The starting design is a nanobody, a single antibody domain that reaches its target mainly through three loops, CDR1, CDR2 and CDR3. Its target is a WXG100 family type VII secretion target from Streptomyces. Both chains are numbered sequentially as shown, not by an antibody scheme. Everything said here about binding is inferred by computation, as are the structures; none of it has been observed in an experiment.

Target sequence: MSYRPTDWHVLDLDNDPTPGDPARIRKLAGTLHDFADDVSDVLRDLKGIAKEDEILSWAGKTAEVFADEFEDAPKQLRKLKKSYGLAGDALATFWPDLQDAQEKAAKALRDAARPVRNSPPPRPR

Starting design: QVQLVESGGGLVQAEGSLRLSCLVSGDVSKIYSMGWYRQAPGKQREFVARIAYTGGTNYADSVRGRFTISKDNSKKTLYLQMGSLQPEDTAVYYCRLVSREAYWGQGTQVTVSS

A model of the two together, with the target as the first chain:
Amino acid sequence: MSYRPTDWHVLDLDNDPTPGDPARIRKLAGTLHDFADDVSDVLRDLKGIAKEDEILSWAGKTAEVFADEFEDAPKQLRKLKKSYGLAGDALATFWPDLQDAQEKAAKALRDAARPVRNSPPPRPR
Amino acid sequence: QVQLVESGGGLVQAEGSLRLSCLVSGDVSKIYSMGWYRQAPGKQREFVARIAYTGGTNYADSVRGRFTISKDNSKKTLYLQMGSLQPEDTAVYYCRLVSREAYWGQGTQVTVSS
């Protein structure tokens, strides 16, 4: 639902009680999840490089220093993957609830704004 | 095209157990979240449990330690294992799936007697 009603005064409200854009939040959640997946791909590539002897065959202290820094990188990347994944999870949880709330608010507004009917009273059910 | 079909509800005595299932039918591209909600008569629908995209699980405080959410991707099925059931757990239980759109199942009744 791209558009929000503007006649909230019918419910004695100053403005939309459920502001926000569920579709944009959904897109952001997907972007955060895609980033976490990209980090996971980098982790896989780094593990492949660490198993090859190319880094360990570097001469002297330079190879030792790179090996130390390389060992810390997977830990930091795992934290980054987790952080972005969890942020994506939170937004993916939020946007459908916002959409549901917006649908309920819009329905209440439509029901309150409905003019008096010209047709006969509803028959009992 | 996506449908969620809950099953496994029924009548059970207090302290009993039930396992709810939710079968996902239709083509679903990417599942960001699956979960269970419940609605008792006269109450608002409330959150019960969720599995997030990362695989993390979350539970309402009222069910933590008694209920376990899990999924089987090969069967396209979400589960809720409910243990130590109490009369206040009586409700219609709904499956929810969040993909590019959000979907609700039609619900399955769980009734816990004294």

The modelled site lies on the target's helices and is rich in acid. In CDR1, binder Lys30 forms salt bridges with target Asp34 and Asp37. In CDR2, Arg50 rests on Thr93 and Ala52 on Asp89. Tyr53 packs against His33 and hydrogen-bonds to Asp37, while its backbone bonds to Asp89. Thr54 touches Gly85 and Asp89, bonding to Asp89 through both side chain and backbone. In CDR3, Arg96 forms salt bridges with Asp97 and Asp100 and a hydrogen bond to the backbone of Pro96. Val98 and Ala102 pack on Trp95 and Pro96, and the backbone of Arg100 bonds to Arg26. This design is the first "current lead", the one each mutant must beat.

## Mutant 1: p.Tyr53Phe

This CDR2 mutation removes only a hydroxyl. Tyr53 packs on target His33, hydrogen-bonds to Asp37 and makes a backbone bond to Asp89.

Record for p.Tyr53Phe. Predicted outcome: loss of affinity. The current lead stays as it was. The model gives no trustworthy placement for Phe53. A likely reason is that phenylalanine cannot make the hydrogen bond to Asp37.

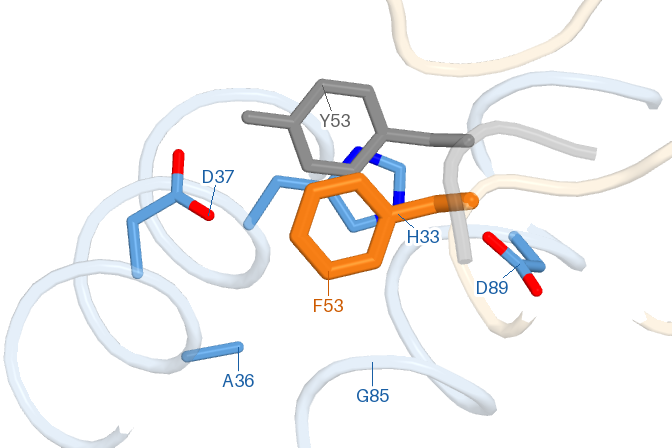
Close-up of p.Tyr53Phe with target residues His33, Asp37 and Asp89 among those drawn; the old side chain is gray, the new one orange and the target blue. Each close-up shows one of several predicted models, with close polar atoms joined by dashes; the text counts only contacts that most of the models share.

## Mutant 2: p.Tyr32Phe, p.Tyr53Phe and p.Arg96Lys

Here the position 53 mutation returns with two others. Tyr32, in CDR1, lightly contacts target Gly30, His33 and Ala92. Arg96, in CDR3, holds Asp97 and Asp100 by charge and bonds to the backbone of Pro96.

The predicted binding outcome for the trio, with the current lead as the point of comparison, is a loss, so nothing is carried forward. None of the three new side chains is placed reliably. Two hydroxyls disappear together, which may cost polar contacts, but the separate effects cannot be divided.

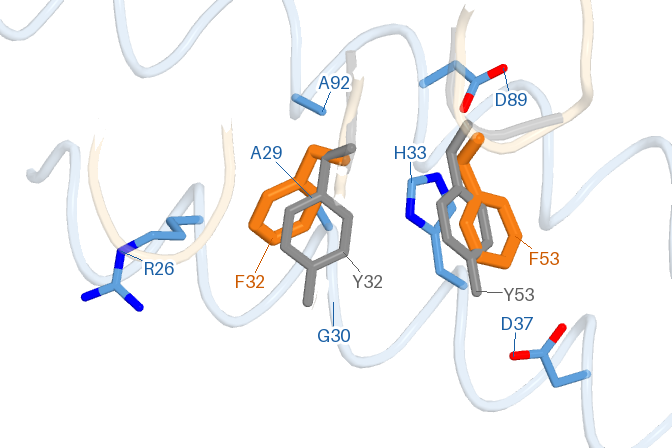
Close-up of p.Tyr32Phe and p.Tyr53Phe, with target residues Gly30, His33, Asp37, Asp89 and Ala92 among those drawn.

## Mutant 3: p.Arg100Ala

Arg100 sits in CDR3, where its backbone hydrogen-bonds to target Arg26. The mutation cuts the long, charged side chain down to a methyl group.

The p.Arg100Ala variant's grip on the target is predicted to be looser than before, and the current lead stands. The new residue's position is uncertain. Alanine still has a backbone able to form that bond, so the known contacts do not explain the loss.

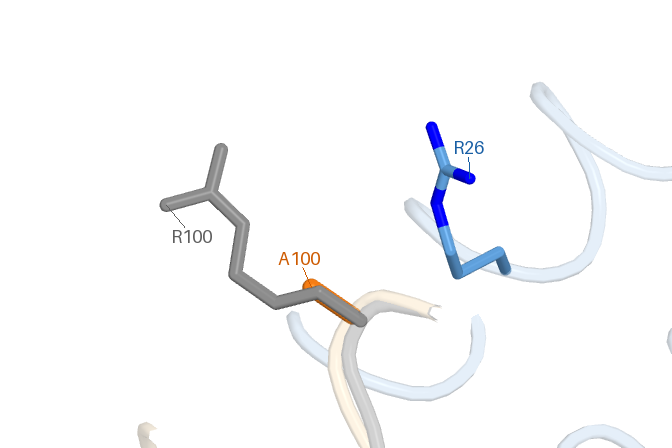
Close-up of p.Arg100Ala beside target residue Arg26.

## Mutant 4: p.Thr54Met and p.Glu101Ala

Thr54, in CDR2, packs on target Gly85 and Asp89 and bonds to Asp89 through both side chain and backbone. Glu101, in CDR3, only grazes Trp95.

Evaluated p.Thr54Met with p.Glu101Ala. This binder is predicted to bind more strongly than the current lead, and it replaces it, with both mutations carried forward. Met54 gives up the side-chain hydrogen bond but keeps the backbone one, and now reaches Lys81 as well as Gly85 and Asp89. Ala101 still only grazes Trp95. The longer, greasier methionine may bury more surface, and losing a negative charge near an acidic site may help too; the pair cannot be separated.

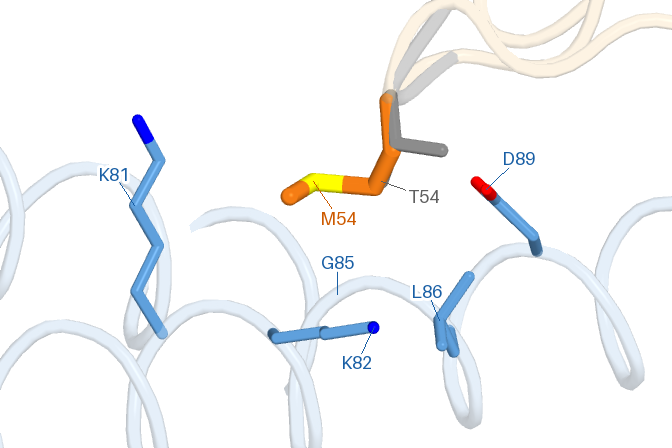
Close-up of p.Thr54Met, with target residues Lys81, Gly85, Leu86 and Asp89 among those drawn.

## Mutant 5: p.Ala52Ser and p.Arg96Lys

In the current lead, Ala52 of CDR2 packs on target Asp89, and Arg96 of CDR3 forms a salt bridge with Asp100.

Think of p.Ala52Ser plus p.Arg96Lys as a large predicted downgrade to binding. The lead is unchanged. Neither new side chain settles into a dependable position. Lysine keeps the positive charge but has fewer groups for hydrogen bonding than arginine, which may matter here, though serine could share the blame.

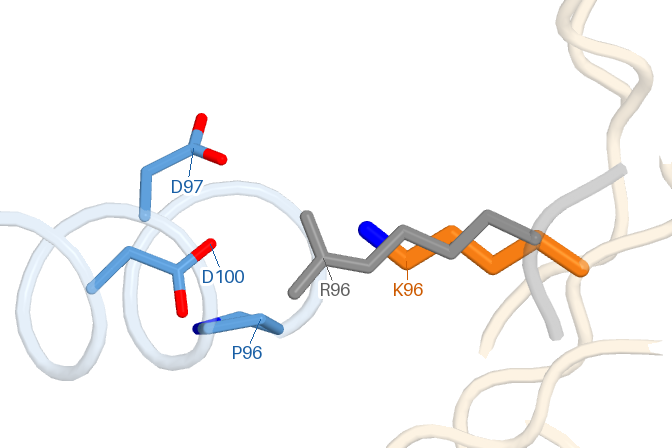
Close-up of p.Arg96Lys with target residues Pro96, Asp97 and Asp100.

## Mutant 6: p.Ala101Ile

Ala101, which arrived with Met54, makes only slight contact with target Trp95. Isoleucine adds bulk and greasiness at this CDR3 position.

Re: p.Ala101Ile on this binder, the prediction is that it binds the target more loosely. Ala101 stays. The model cannot say with confidence where Ile101 goes. The larger, branched side chain may simply not fit, despite the aromatic neighbor.

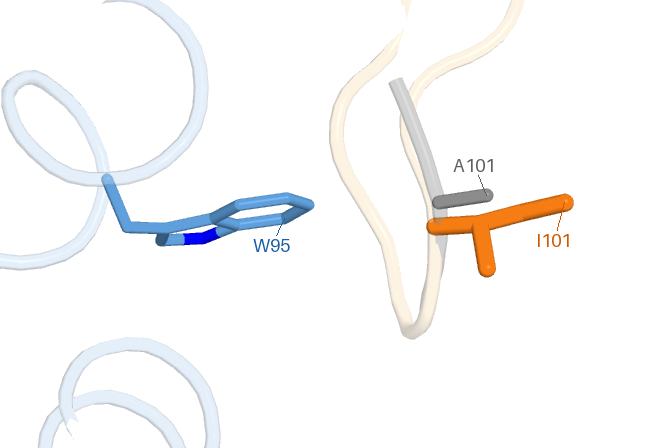
Close-up of p.Ala101Ile beside target residue Trp95.

## Mutant 7: p.Tyr32Arg

In the current lead, Tyr32 of CDR1 packs on target Gly30 and His33. The mutation exchanges an aromatic ring for a long positive side chain, close to acidic Asp34.

Record for p.Tyr32Arg. Predicted outcome: loss of affinity. Tyr32 is kept. Arg32 does gain a salt bridge with Asp34 and a hydrogen bond to His33, and it still packs on His33, but contact with Gly30 goes. These contacts look favorable, so they do not explain the loss; an added charge pair is no guarantee of tighter predicted binding.

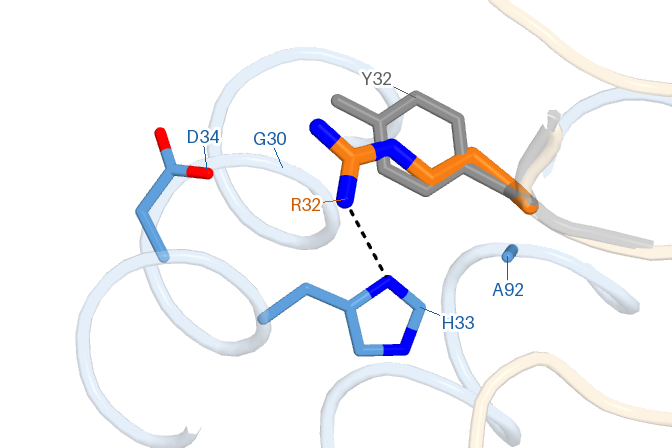
Close-up of p.Tyr32Arg with target residues Gly30, His33, Asp34 and Ala92.

## Mutant 8: p.Tyr32Arg and p.Met54Thr

The arginine at 32 is tried again, now with Met54 returned to threonine. Met54 packs on target Lys81, Gly85 and Asp89, with a backbone bond to Asp89.

The predicted binding outcome for the pair, with the current lead as the point of comparison, is a heavy loss. Both original residues remain. Neither replacement has a clear position. Threonine is smaller and probably covers less of the surface near Lys81, adding to the cost already predicted for Arg32.

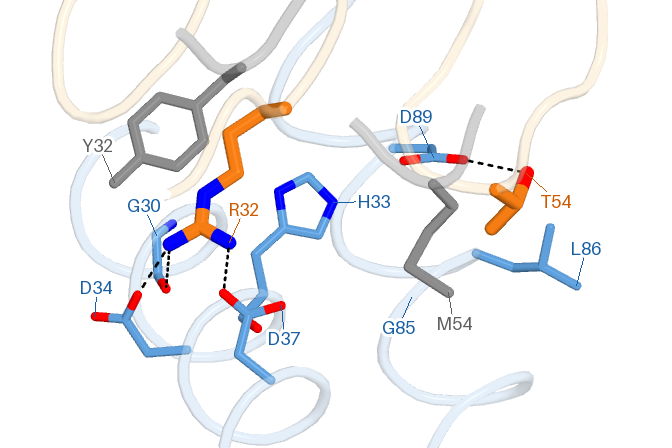
Close-up of p.Met54Thr and p.Tyr32Arg, with target residues His33, Asp34, Gly85 and Asp89 among those drawn.

## Mutant 9: p.Ala52Phe

Small Ala52 packs on target Asp89 in the middle of CDR2. Phenylalanine puts a large aromatic ring in its place.

The p.Ala52Phe variant's grip on the target is predicted to be far looser than before, so Ala52 stays. No believable position emerges for the ring. The likely problem is size, in a spot that alanine fills.

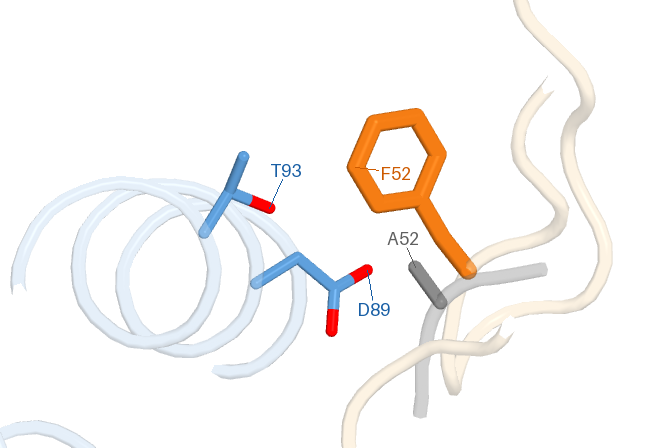
Close-up of p.Ala52Phe with target residues Asp89 and Thr93.

## Mutant 10: p.Tyr53His and p.Arg96Trp

Tyr53 packs on target His33 and Asp37, hydrogen-bonds to Asp37 and bonds to Asp89 through its backbone. Arg96 forms its salt bridge with Asp100.

Evaluated p.Tyr53His with p.Arg96Trp. This binder is predicted to bind much more weakly than the current lead, which is retained. Both new side chains are left without a confident location. Tryptophan has no charge to offer Asp100, a plausible part of the cost, though histidine's share is unknown.

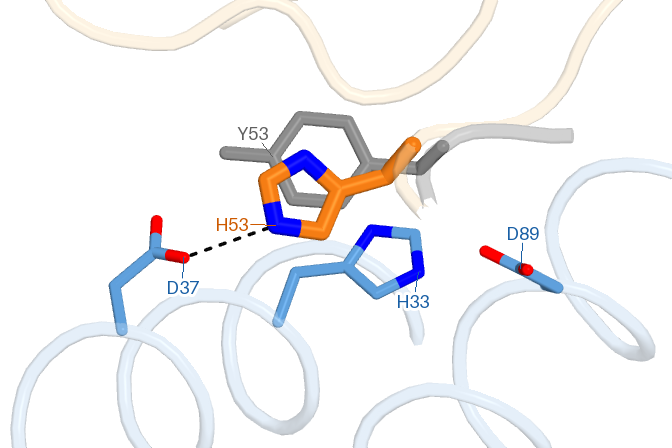
Close-up of p.Tyr53His with target residues His33, Asp37 and Asp89.

## Mutant 11: p.Met54Thr, p.Gly56Val and p.Ala101Arg

Met54 packs on target Lys81, Gly85 and Asp89. Gly56, also in CDR2, has no steady contact, and Ala101 only skims Trp95.

Think of this trio as a predicted downgrade to binding; none of it is kept. Thr54 regains a side-chain bond to Asp89 but loses Lys81 and the backbone bond. Val56 grazes Leu86 and Asp89, and Arg101 still merely skims Trp95. Elsewhere, Tyr32 gains Ala92, while Lys30 loses its salt bridge with Asp37. That lost charge pair may contribute.

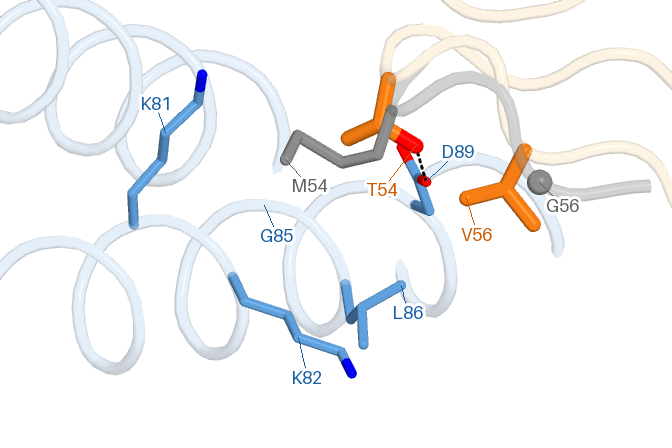
Close-up of p.Met54Thr and p.Gly56Val, with target residues Lys81, Gly85, Leu86 and Asp89 among those drawn.

## Mutant 12: p.Arg96His

Arg96 is changed alone this time. Its salt bridge with target Asp100 is the contact at stake.

Re: p.Arg96His on this binder, the prediction is that it binds the target much more loosely. Arg96 remains. His96 has no well-defined place in the model. Histidine is shorter and often uncharged near neutral pH, so it is probably a poor partner for the aspartate.

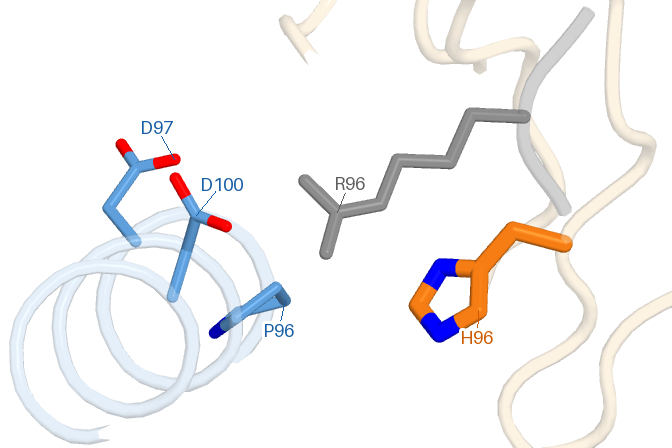
Close-up of p.Arg96His with target residues Pro96, Asp97 and Asp100.

## Mutant 13: p.Arg50Glu and p.Tyr53Phe

Arg50, in CDR2, packs on target Thr93; glutamate reverses its charge. Tyr53, with its bond to Asp37, again becomes phenylalanine.

Record for p.Arg50Glu with p.Tyr53Phe. Predicted outcome: large loss of affinity. Neither mutation is adopted. The model is unsure of both new side chains. A negative charge facing an acidic site may well be repelled, but the two mutations are not separated.

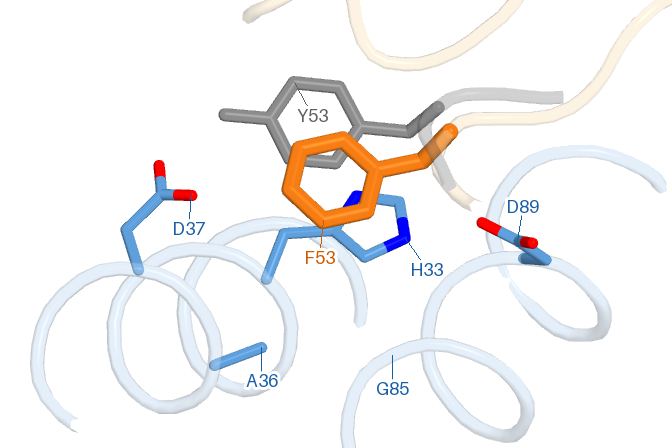
Close-up of p.Tyr53Phe, with target residues His33, Asp37 and Asp89 among those drawn.

## Mutant 14: p.Arg50Leu, p.Tyr53His and p.Arg100Leu

Arg50 packs on target Thr93, Tyr53 contacts His33, Asp37 and Asp89, and the backbone of Arg100 bonds to Arg26.

The predicted binding outcome for the three, with the current lead as the point of comparison, is a large loss. The lead continues unaltered. No new residue is confidently positioned. Two positive charges vanish beside an acidic surface, which may hurt, though no single change can be blamed.

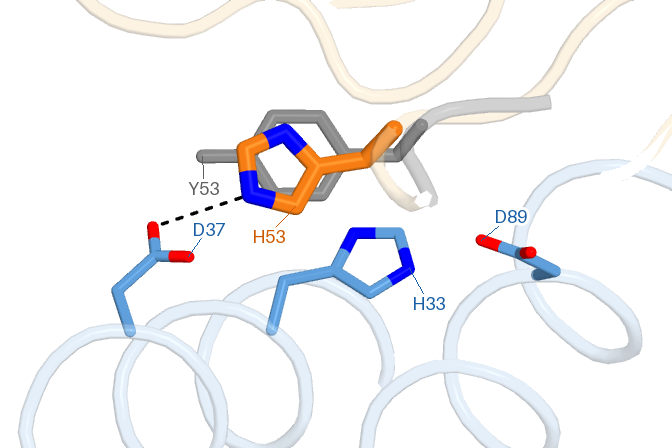
Close-up of p.Tyr53His with target residues His33, Asp37 and Asp89.

## Mutant 15: p.Tyr32Gln

Tyr32 packs on target Gly30 and His33. Glutamine is smaller, uncharged and polar.

The p.Tyr32Gln variant's grip on the target is predicted to be tighter than before, and this mutant becomes the current lead. The side chain of Gln32 hydrogen-bonds to the backbone of Arg26 and to Trp95, and it packs on Ala92. New polar contacts, made without adding charge, probably outweigh the lost ring.

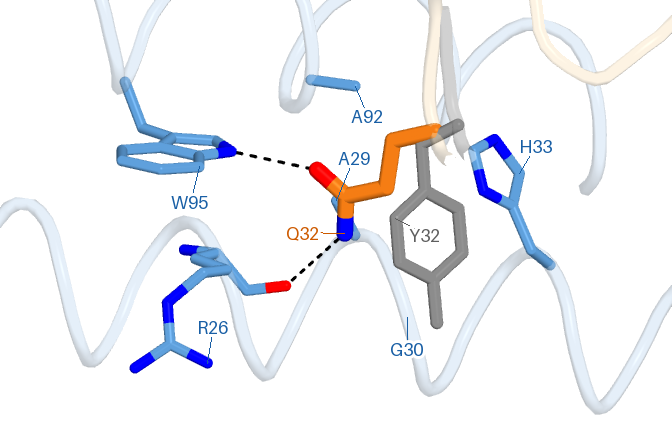
Close-up of p.Tyr32Gln, with target residues Arg26, Gly30, His33, Ala92 and Trp95 among those drawn.

## Mutant 16: p.Ala52Ser and p.Met54Ala

Ala52 packs on target Asp89. Met54 covers Lys81, Gly85 and Asp89, with its backbone bonded to Asp89.

Evaluated p.Ala52Ser with p.Met54Ala. This binder is predicted to bind more weakly than the current lead, which keeps Ala52 and Met54. Ser52 gains a hydrogen bond to Asp89 and still packs there. Ala54 keeps the backbone bond but packs only on Gly85. The shorter side chain's lost coverage is the likelier cost.

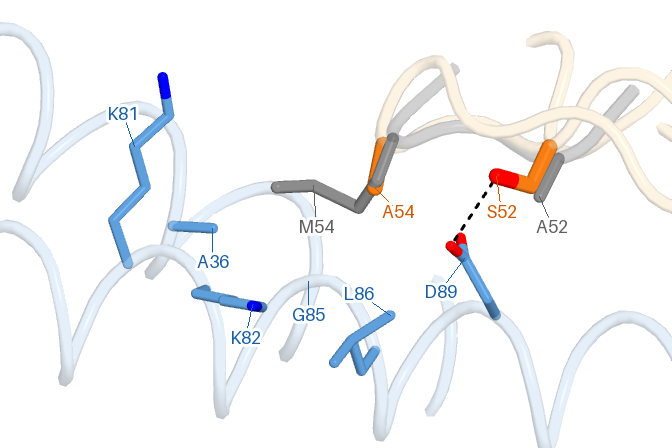
Close-up of p.Met54Ala and p.Ala52Ser, with target residues Lys81, Gly85, Leu86 and Asp89 among those drawn.

## Mutant 17: p.Met54Thr, p.Arg100Tyr and p.Ala101Glu

Threonine replaces Met54 once more. Arg100 bonds to target Arg26 through its backbone, and Ala101 lightly meets Trp95.

Think of this combination as a severe predicted downgrade to binding, with nothing carried forward. Thr54 loses Lys81 but bonds to Asp89 through side chain and backbone. Tyr100 keeps the backbone bond, Glu101 skims Arg26 and Trp95, and Arg50 even gains a salt bridge with Asp97. The contacts do not account for so large a loss.

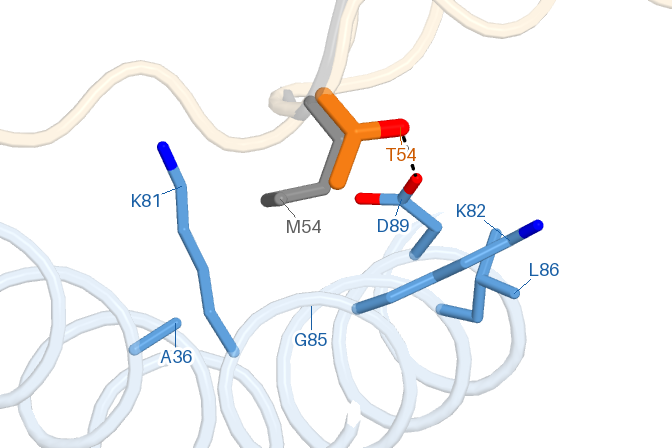
Close-up of p.Met54Thr, with target residues Lys81, Gly85, Leu86 and Asp89 among those drawn.

## Mutant 18: p.Tyr53Phe, p.Arg100Asp and p.Ala101Gly

Tyr53 packs on target His33 and Asp37, bonding to Asp37 by side chain and Asp89 by backbone. Arg100 has its backbone bond to Arg26, and Ala101 lies lightly against Trp95.

Re: this trio on the binder, the prediction is that it binds the target more tightly. It becomes the current lead, with all three mutations carried forward. Phe53 keeps His33 and the backbone bond but loses Asp37. Asp100 and Gly101 lightly touch Arg26, Gln32 gains His33, and Met54 gains Leu86. Asp100 may suit Arg26 by opposite charge, but the gain belongs to the group; Phe53 alone was predicted to be worse in the starting design.

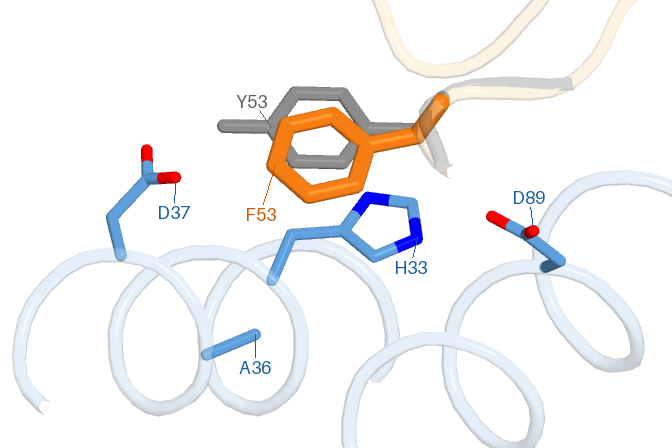
Close-up of p.Tyr53Phe with target residues His33, Ala36, Asp37 and Asp89.

## Mutant 19: p.Phe53Leu, p.Met54Lys and p.Val98Pro

Phe53 packs on target His33, and Met54 covers Lys81, Gly85, Leu86 and Asp89. Both have backbone bonds to Asp89. Val98, in CDR3, packs on Trp95 and Pro96.

Record for this trio. Predicted outcome: large loss of affinity. The current lead is untouched. None of the new residues has a reliable position. Lys54 would bring positive charge near Lys81, a possible source of repulsion, but the three effects are entangled.

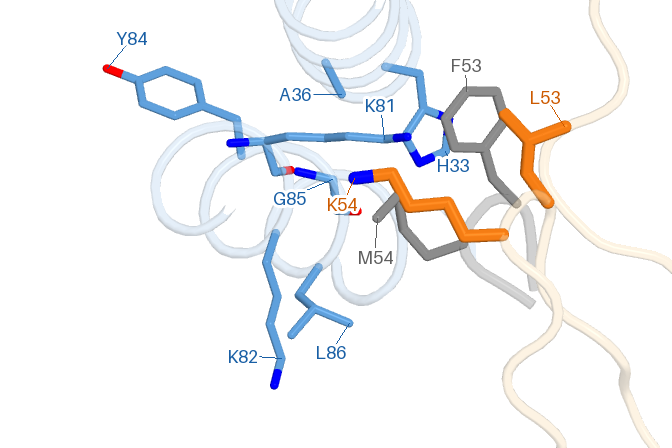
Close-up of p.Met54Lys and p.Phe53Leu, the variant laid onto the earlier design's pose, with target residues His33, Lys81, Gly85 and Leu86 among those drawn.

## The final design

The overall best is mutant 18, predicted to bind far better than the starting design. It carries Gln32, Phe53, Met54, Asp100 and Gly101, and its modelled interface earns moderate confidence.

Final design: QVQLVESGGGLVQAEGSLRLSCLVSGDVSKIQSMGWYRQAPGKQREFVARIAFMGGTNYADSVRGRFTISKDNSKKTLYLQMGSLQPEDTAVYYCRLVSDGAYWGQGTQVTVSS

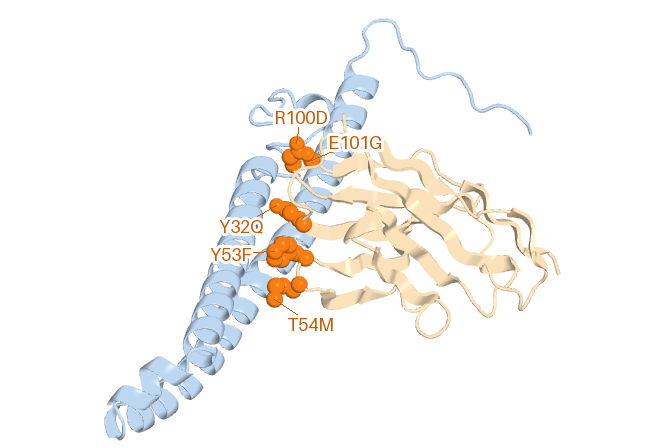
The whole final complex, with the target pale blue, the binder pale orange and the side chains that differ from the start shown as orange spheres.

## What this target wants from a binder

The predictions favor positive charge where the target is acidic. Arg96 pairs with Asp100, and histidine alone there is predicted to be far worse; lysine and tryptophan also fail, though only in company. Lys30 pairs with Asp34 and Asp37 but was never varied. Charge is no cure-all: Arg32 loses despite its salt bridge, while uncharged, polar Gln32 gains.

In CDR2, position 54 favors a long, greasy side chain. Met54 covers Lys81, Gly85, Leu86 and Asp89, and every mutant replacing it with threonine, alanine or lysine is predicted to be worse, always alongside other changes. Position 52 favors small alanine: phenylalanine alone costs heavily, and serine appears only in losing pairs. Position 53 favors an aromatic ring against His33. Tyrosine suits the starting design and phenylalanine the final one, while histidine and leucine appear only in losing groups.

In CDR3, Val98 and Ala102 offer modest greasy contact to Trp95. Proline at 98 was tried only in a losing group, and Ala102 was never varied. Position 101 seems to favor something small, since isoleucine alone loses. Asp100 near Arg26 is promising but unproven on its own. The changes to avoid are bulk at 52 or 101, loss of arginine at 96, and, more tentatively, a short or charged residue at 54.